Q: The target is a PH domain-containing protein from rosids, or possibly one domain of it: MSMSNALDFVSKGGELLKRTRKGALHWKQVSFNVNSNFQVVAKLKSKHVAGTFTKKKKCVVTGVHHDIPVWNGREKEDGGEKAYFGIITTDRVVEFECQSKGDMQMWTEGIQQMLNYCSNMI

The starting nanobody, numbered sequentially along its chain, is: QVQLVESGGGLVQPGGSLRLSCVASGFTSDVYAMNWFRQAPGKEREFVAGVLTGLGKTYYADSVKGRFTVSRDDAKNTVYLQMNSLKPEDTGVYYCKRGELRGNFVLWGQGTQVTVSS

Co-folded model of the target and the binder:
């Protein structure tokens, strides 16, 4: 798996399983980009089975954690393949479950490259 | 060894145009940013324009939008700044800055003088 495409990967985005503060799990369409003020911004959209999406949330990302342990109650669902990462926002850490370690590495590398751009070039 | 060399600066009348070049050598990564900054006497360096190569996105300071364009020639390892409709306030030393996004490494060029004077 080539890490050279990580920026494009996180910009196009994909589905991630998000855990809420109360522990509920919701599927989100998630993407990341660098805005004109040189901040990394996450967009998170909820999916509806039959309806039009309402844009749910943008948040400014200041860091990424790639060593999040398996979520409680997901140990059997993990199957040894799933992996977890978190994004640090101004409010809190938001955690996601990925389908594989390779996918998690693409997400975290792409986000980190965007953070590096914002901090080192500006 | 890595290098960035700017060229193309000079003296030009208001309303004129210049094209700056930044030639990179010794770099092996294709995941980088190349940004132009400028510095007028007595002022801090300010961002002018740049490109994030992994996304193909370009960024511009408000003061230069519509007048300046960043472009690339990957075969020559060169990033350009096309400056049109130049104003006296565009006067300064223009620097290119390259950031390696995997290693948090940055390098500045030596700069090229742009003077816009009637």
């Amino acid at each position: 798996m080539s890490m050279s495409n990580a920026l494009d990967f996180v910009s196009k985005g994909g589905e991630l399983l998000k855990r809420t503060r109360k522990g509920a799990l919701h599927w989100k369409q998630v993407s990341f980009n660098v805005n004109s003020n040189f901040q990394v911004v996450a967009k998170l959209k909820s999916k509806h089975v039959a309806g039009t999406f309402t844009k749910k949330k943008k948040c400014v990302v200041t860091g990424v954690h790639h060593d999040i342990p398996v979520w409680n109650g997901r140990e059997k669902e993990d199957g040894g393949e799933k992996a977890y990462f978190g994004i640090i926002t101004t409010d809190r850490v938001v955690e996601f479950e990925c389908q594989s370690k390779g996918d998690m590495q693409m997400w975290t590398e792409g986000i980190q490259q965007m953070l590096n751009y914002c901090s080192n070039m500006i | 060894q890595v290098q960035l060399v700017e060229s193309g600066g000079g003296l030009v009348q208001p309303g004129g145009s210049l094209r700056l070049s930044c030639v990179a050598s010794g770099f092996t990564s294709d995941v980088y940013a190349m940004n132009w900054f400028r510095q007028a006497p007595g002022k801090e360096r300010e961002f002018v324009a740049g490109v994030l190569t992994g996304l193909g996105k370009t960024y511009y300071a408000d003061s230069v939008k519509g007048r300046f364009t960043v472009s690339r020639d990957d075969a020559k390892n060169t990033v350009y700044l096309q400056m049109n409709s130049l104003k006296p306030e565009d006067t300064g030393v223009y620097y290119c800055k390259r950031g390696e996004l995997r290693g948090n490494f940055v390098l500045w060029g030596q700069g090229t003088q742009v003077t816009v004077s009637s």

A: All structures here are computed, and each effect on binding is a judgement from the modelled interface, not a measurement.

Q: The first candidate is D30E, in the binder's CDR1, where D30 only grazes the target's S4. What happens?

A: It is predicted to be tolerated, with no real change, and the parent stays. E30 holds no steady contact, so this position probably contributes little.

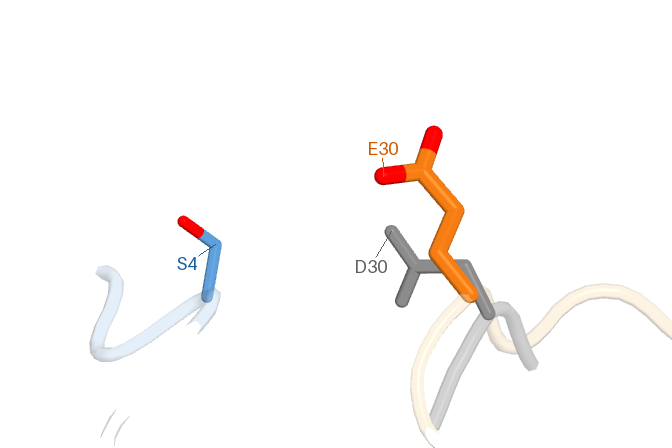
D30E near target S4, with the old side chain gray, the new one orange and target residues blue. The close-ups each come from a single predicted structure, whose polar contacts are dashed; the text counts only contacts that most of the models share.

Q: What about L52G in CDR2? The leucine rests against target L7 and Y117.

A: That is a large predicted loss, with no reliable binding pose. Glycine likely strips away a hydrophobic bridge between those helical residues.

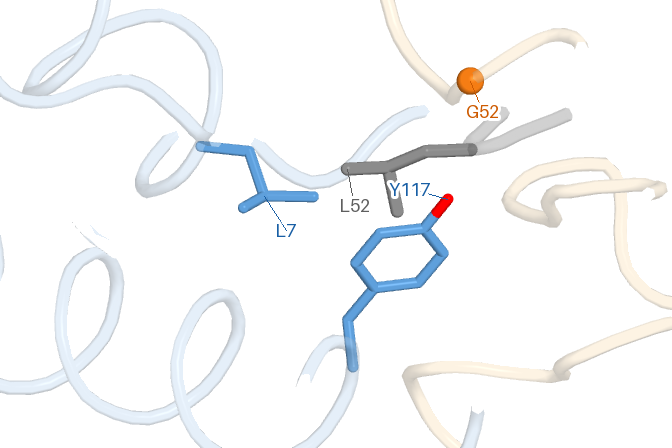
L52G with target L7 and Y117.

Q: And G54S+L101Q+N104G? G54 skims target L7. In CDR3, L101 lies against target Q113, N116 and Y117, its backbone hydrogen-bonding to N116, while N104 brushes N116, S119 and N120.

A: It scores far below the parent, and its placement is uncertain. Making position 101 polar may weaken the packing, but no replacement is isolated.

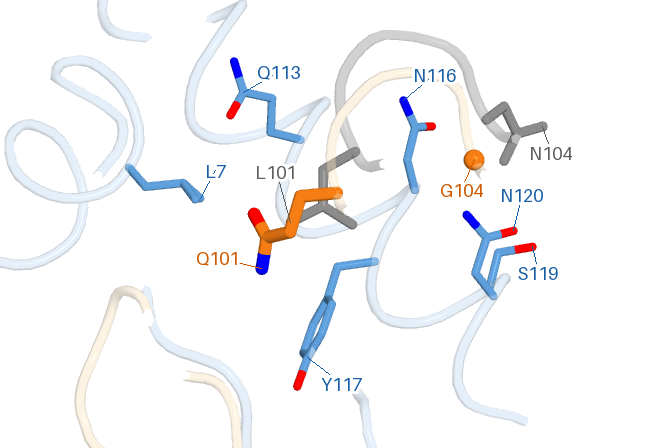
L101Q and N104G with target L7, Q113, N116, Y117 and N120.

Q: R102 in CDR3 lightly touches target M3, S4, E109 and Q113. How does R102I fare?

A: It scores level with the parent, which is kept. I102 grazes the same residues except S4, and binder N104 settles against target N116. The positive charge seems dispensable.

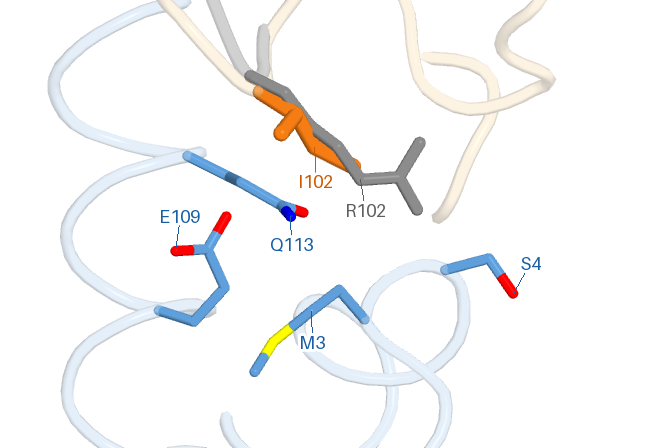
R102I with target M3, S4, E109 and Q113.

Q: Take A33V+K97F. In CDR1, A33 contacts target Y117, and in CDR3, K97 hydrogen-bonds to the backbone of target N120.

A: The predicted effect is negative, and no dependable pose emerges. Valine may crowd Y117, and phenylalanine cannot supply lysine's hydrogen bond; either could be responsible.

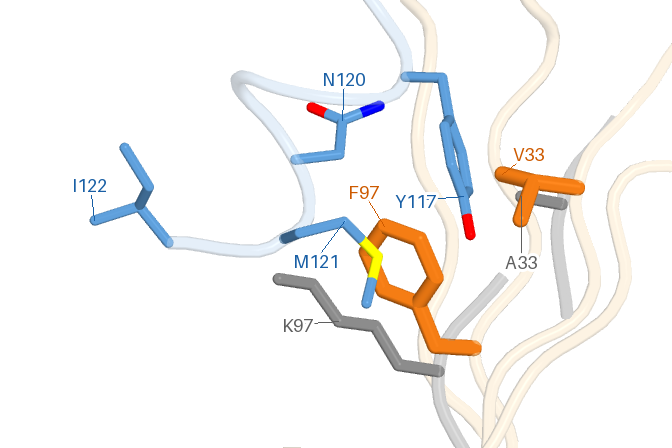
A33V and K97F with target Y117, N120 and M121.

Q: What of L52Y+G99S? L52 spans target L7 and Y117, while G99 in CDR3 has no stable contact.

A: The pair is predicted to be severely damaging, leaving the docking unresolved. Alongside L52G, this suggests position 52 needs a mid-sized hydrophobe, though G99S may share the blame.

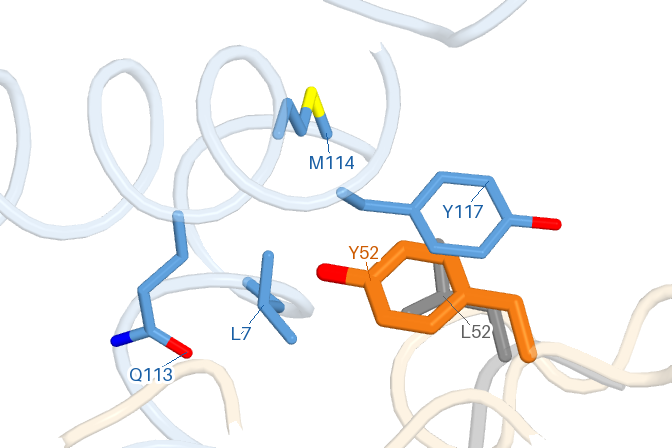
L52Y with target L7, Q113, M114 and Y117.

Q: And K57L+N104V? K57 in CDR2 hydrogen-bonds to the backbone of target V34, and N104 skims N116, S119 and N120.

A: This scores below the parent, without a trustworthy pose. Both new side chains are nonpolar, which may suit these polar surroundings poorly.

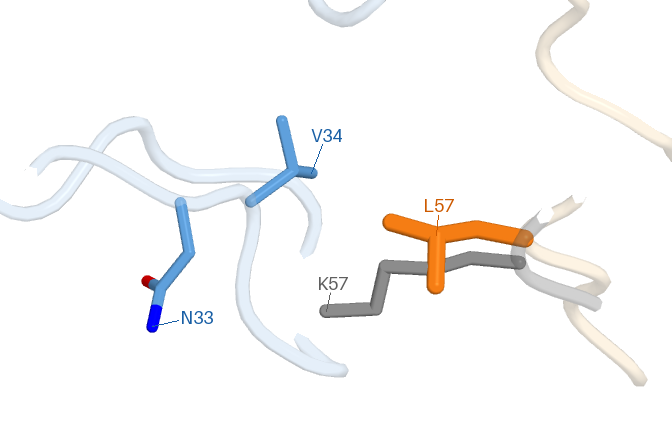
K57L with target N33 and V34.

Q: G54 in CDR2 just reaches target L7. What does G54W do?

A: It brings a large predicted loss and no settled pose. The loop may lack room for tryptophan, or need glycine's backbone flexibility.

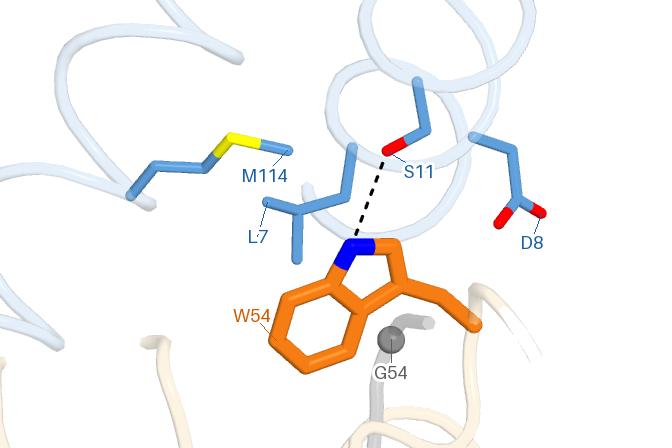
G54W with target L7, D8, S11 and M114.

Q: Consider G54D+Y59N+L101R. G54 grazes target L7. Y59 in CDR2 lies against V34, F38 and Y117 and hydrogen-bonds to V34's backbone. L101 covers Q113, N116 and Y117, with a backbone bond to N116.

A: The predicted effect is strongly negative, and the binder cannot be placed reliably. Polar or charged groups probably fit these largely hydrophobic contacts badly, though their effects cannot be separated.

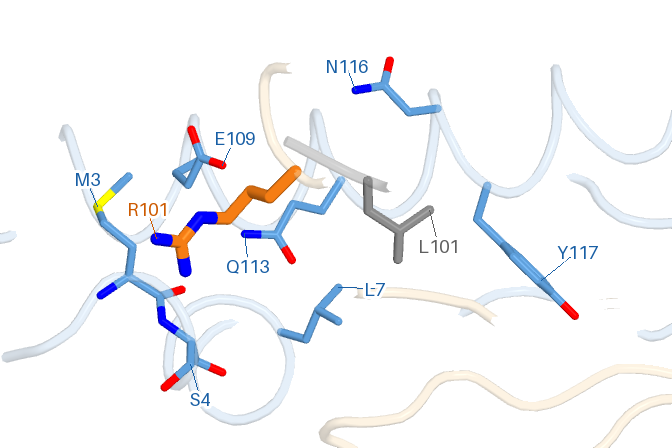
L101R with target L7, E109, Q113, N116 and Y117.

Q: T53 in CDR2 makes no steady target contact. What comes of T53V?

A: It scores far above the parent and replaces it. V53 also stays off the target, but binder V31 now meets target L7, and G54's backbone hydrogen-bonds to target N5. Swapping a hydroxyl for a methyl may reposition the loop, an indirect effect the contacts cannot confirm.

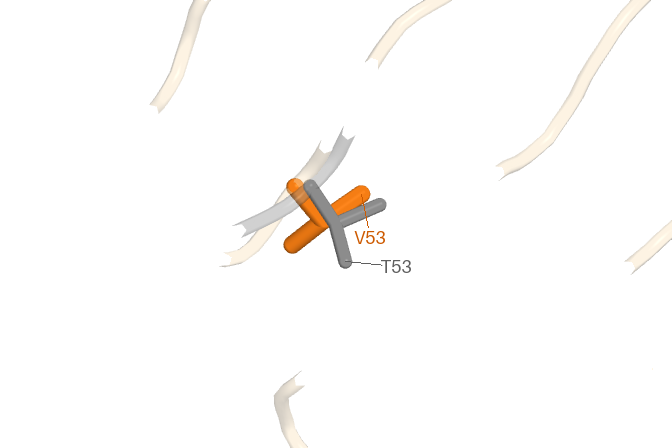
T53V, with no target residue close enough to draw.

Q: What about V31T+K57N? In this parent, CDR1's V31 touches target L7, and K57 hydrogen-bonds to target N33 and the backbone of V34.

A: It is predicted to be advantageous and becomes the parent. T31 keeps L7 and adds a hydrogen bond to target Q113, while N57 retains only the N33 bond. Binder A33 and N35 reach target N120, and L55 reaches S11. Threonine plausibly suits a spot between nonpolar and polar neighbours, but the credit cannot be divided.

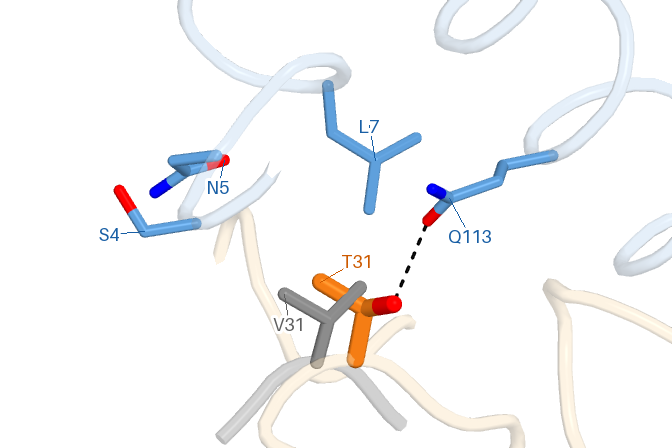
V31T with target S4, N5, L7 and Q113.

Q: And V51I+Y59R+G99T? V51 in CDR2 grazes target Y117, and G99 grazes N120. Y59 contacts target V34, N35, F38, Y117 and M121, bonding to V34's backbone.

A: It scores far below the parent. R59 keeps F38 and bonds to the backbone of target N35, but loses the rest. I51 leaves the target, T99 meets N120, and binder N35 loses its hydrogen bond to Y117. Removing the aromatic ring's broad coverage is a likely cause.

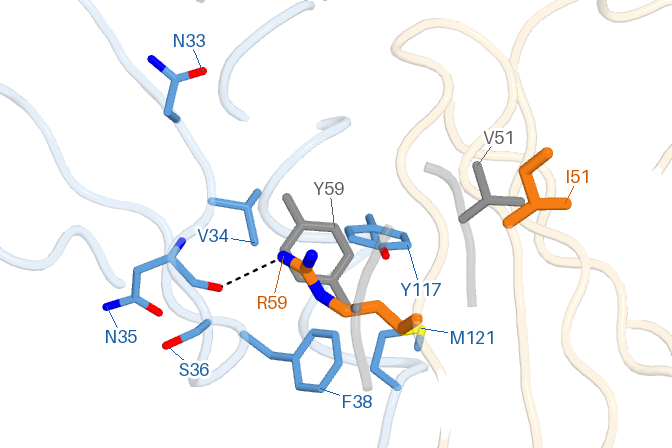
V51I and Y59R with target V34, N35, F38, Y117 and M121.

Q: How about G99I+L101V+G103L, all in CDR3? G99 brushes target N120, and G103 brushes N116. L101 lies against Q113, N116 and Y117, with its backbone bond to N116.

A: This is a predicted gain and is carried forward. I99 nestles against Y117 and N120, V101 keeps Q113, Y117 and the backbone bond, and L103 makes no lasting contact. Binder N104 gains a hydrogen bond to N120, while T31 loses its bond to Q113. Isoleucine may fill space that glycine left empty, though it is not tested alone.

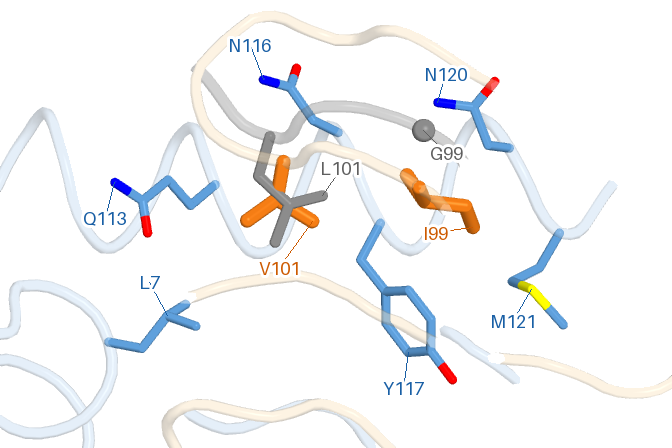
G99I and L101V with target Q113, N116, Y117 and N120.

Q: The binder's N35, in CDR1, hydrogen-bonds to target Y117 and touches M121. What does N35A do?

A: It is predicted to be highly damaging. A35 still touches M121, but the bond is gone, and binder I99 shifts from Y117 to M121. The amide probably anchors the target's tyrosine.

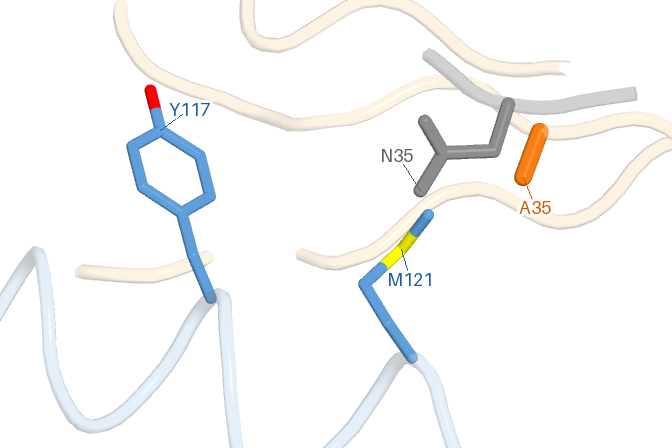
Binder N35A with target Y117 and M121.

Q: And N104E? N104 now rests on target N116 and hydrogen-bonds to N120.

A: The result is a large predicted loss. E104 keeps N116 but bonds to S119 instead, and binder N35 loses its bond to Y117. The longer, charged side chain may push the interface out of alignment.

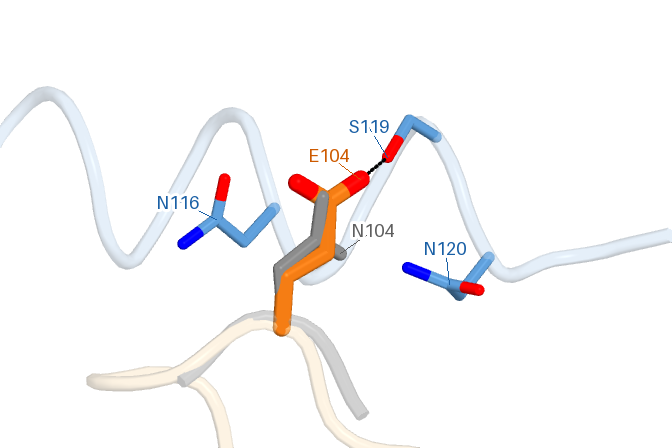
N104E with target N116, S119 and N120.

Q: Take L52V+L55F+Y59L, all in CDR2. L52 touches target L7 and Y117, and L55 touches L7. Y59 covers target V34, N35, S36, F38 and Y117, bonding to V34's backbone.

A: The predicted effect is strongly negative. F55 adds M114, but V52 loses L7, L59 keeps only F38 and Y117, and binder N57 loses its bond to target N33. Hydrophobicity alone seems insufficient without reach and tyrosine's hydroxyl.

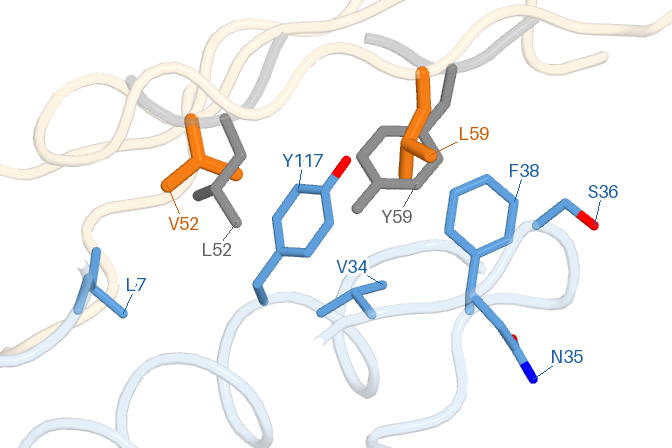
L52V and Y59L with target L7, V34, F38 and Y117.

Q: I99 sits against target Y117 and N120. What about I99V?

A: It scores below the parent. V99 keeps only N120, and the binder's framework F37 loses target M121. In this parent, isoleucine's extra carbon apparently helps it reach Y117.

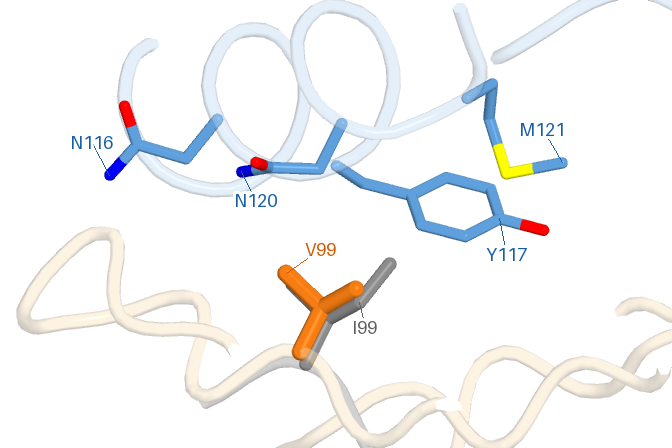
I99V with target N116, Y117, N120 and M121.

Q: And A33G+V51T? Binder A33 contacts target Y117, while V51 has no steady contact.

A: The pair scores above the parent and takes its place. G33 and T51 only brush Y117, but binder N35 now presses against it, T31 regains its bond to Q113, and L55 reaches M114. Removing a methyl may let the surfaces settle closer, though V51T could equally matter.

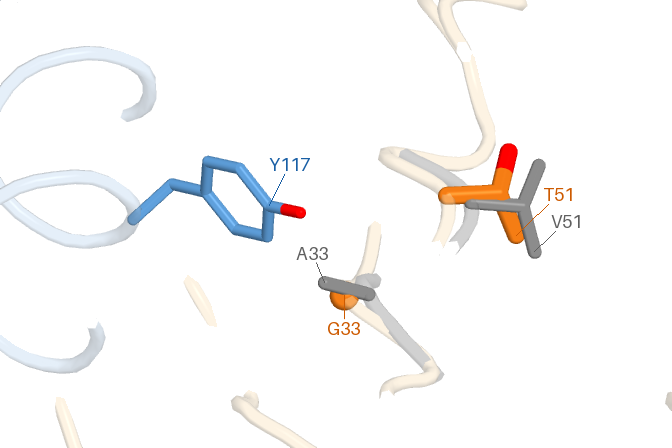
A33G and V51T with target Y117.

Q: What of D30L+I99T? D30 grazes target S4, and I99 now contacts Y117, N120 and M121.

A: It is predicted to be tolerated, with no clear change, so the parent stays. L30 rests on S4, T99 keeps only N120, and binder K97 gains contact with N120. Those additions may offset the shorter side chain, or this parent may depend less on I99.

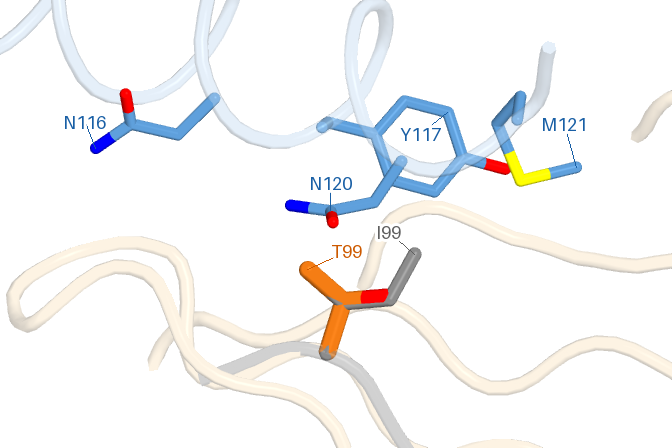
I99T with target N116, Y117, N120 and M121.

Q: Which design is best overall?

A: The A33G+V51T candidate, which also inherits T53V, V31T+K57N and G99I+L101V+G103L. It scores far above the start, with a confidently predicted interface. Its sequence is: QVQLVESGGGLVQPGGSLRLSCVASGFTSDTYGMNWFRQAPGKEREFVAGTLVGLGNTYYADSVKGRFTVSRDDAKNTVYLQMNSLKPEDTGVYYCKRIEVRLNFVLWGQGTQVTVSS

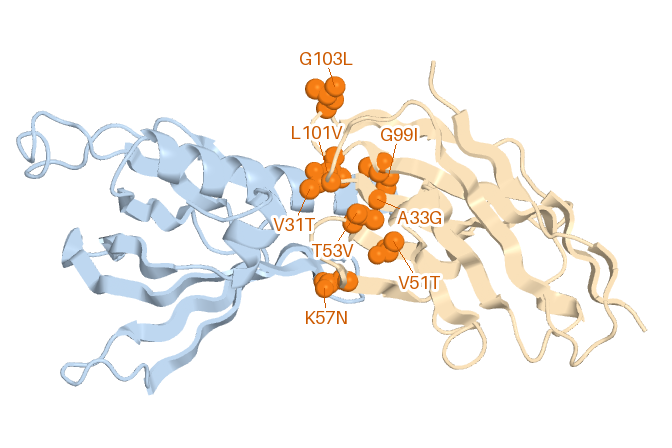
The final complex, with the target pale blue, the binder pale orange and changed side chains as orange spheres.

Q: What does this target want from a binder?

A: The predictions favor hydrophobic cover for the target's L7, F38, Y117 and M121, bordered by well-placed hydrogen bonds. On the binder, that means leucines at 52 and 55, tyrosine at 59, a branched hydrophobe at 101, and framework F37 and F47. Isoleucine is preferred to valine at 99, although threonine is tolerated alongside D30L.

Among polar residues, the binder's N35 bond to target Y117 and its N104 bond to N120 have the clearest support. Binder T31, N57 and K97 add bonds to target Q113, N33 and the N120 backbone. Valine at 53 is favored despite making no contact, as is G33 paired with T51, while positions 30 and 102 look permissive.

The predictions argue against shrinking L52, adding bulk at G54, removing the amide at 35 or putting glutamate at 104. Replacing Y59 or making 101 polar also looks unfavorable, though that evidence comes only from combined replacements.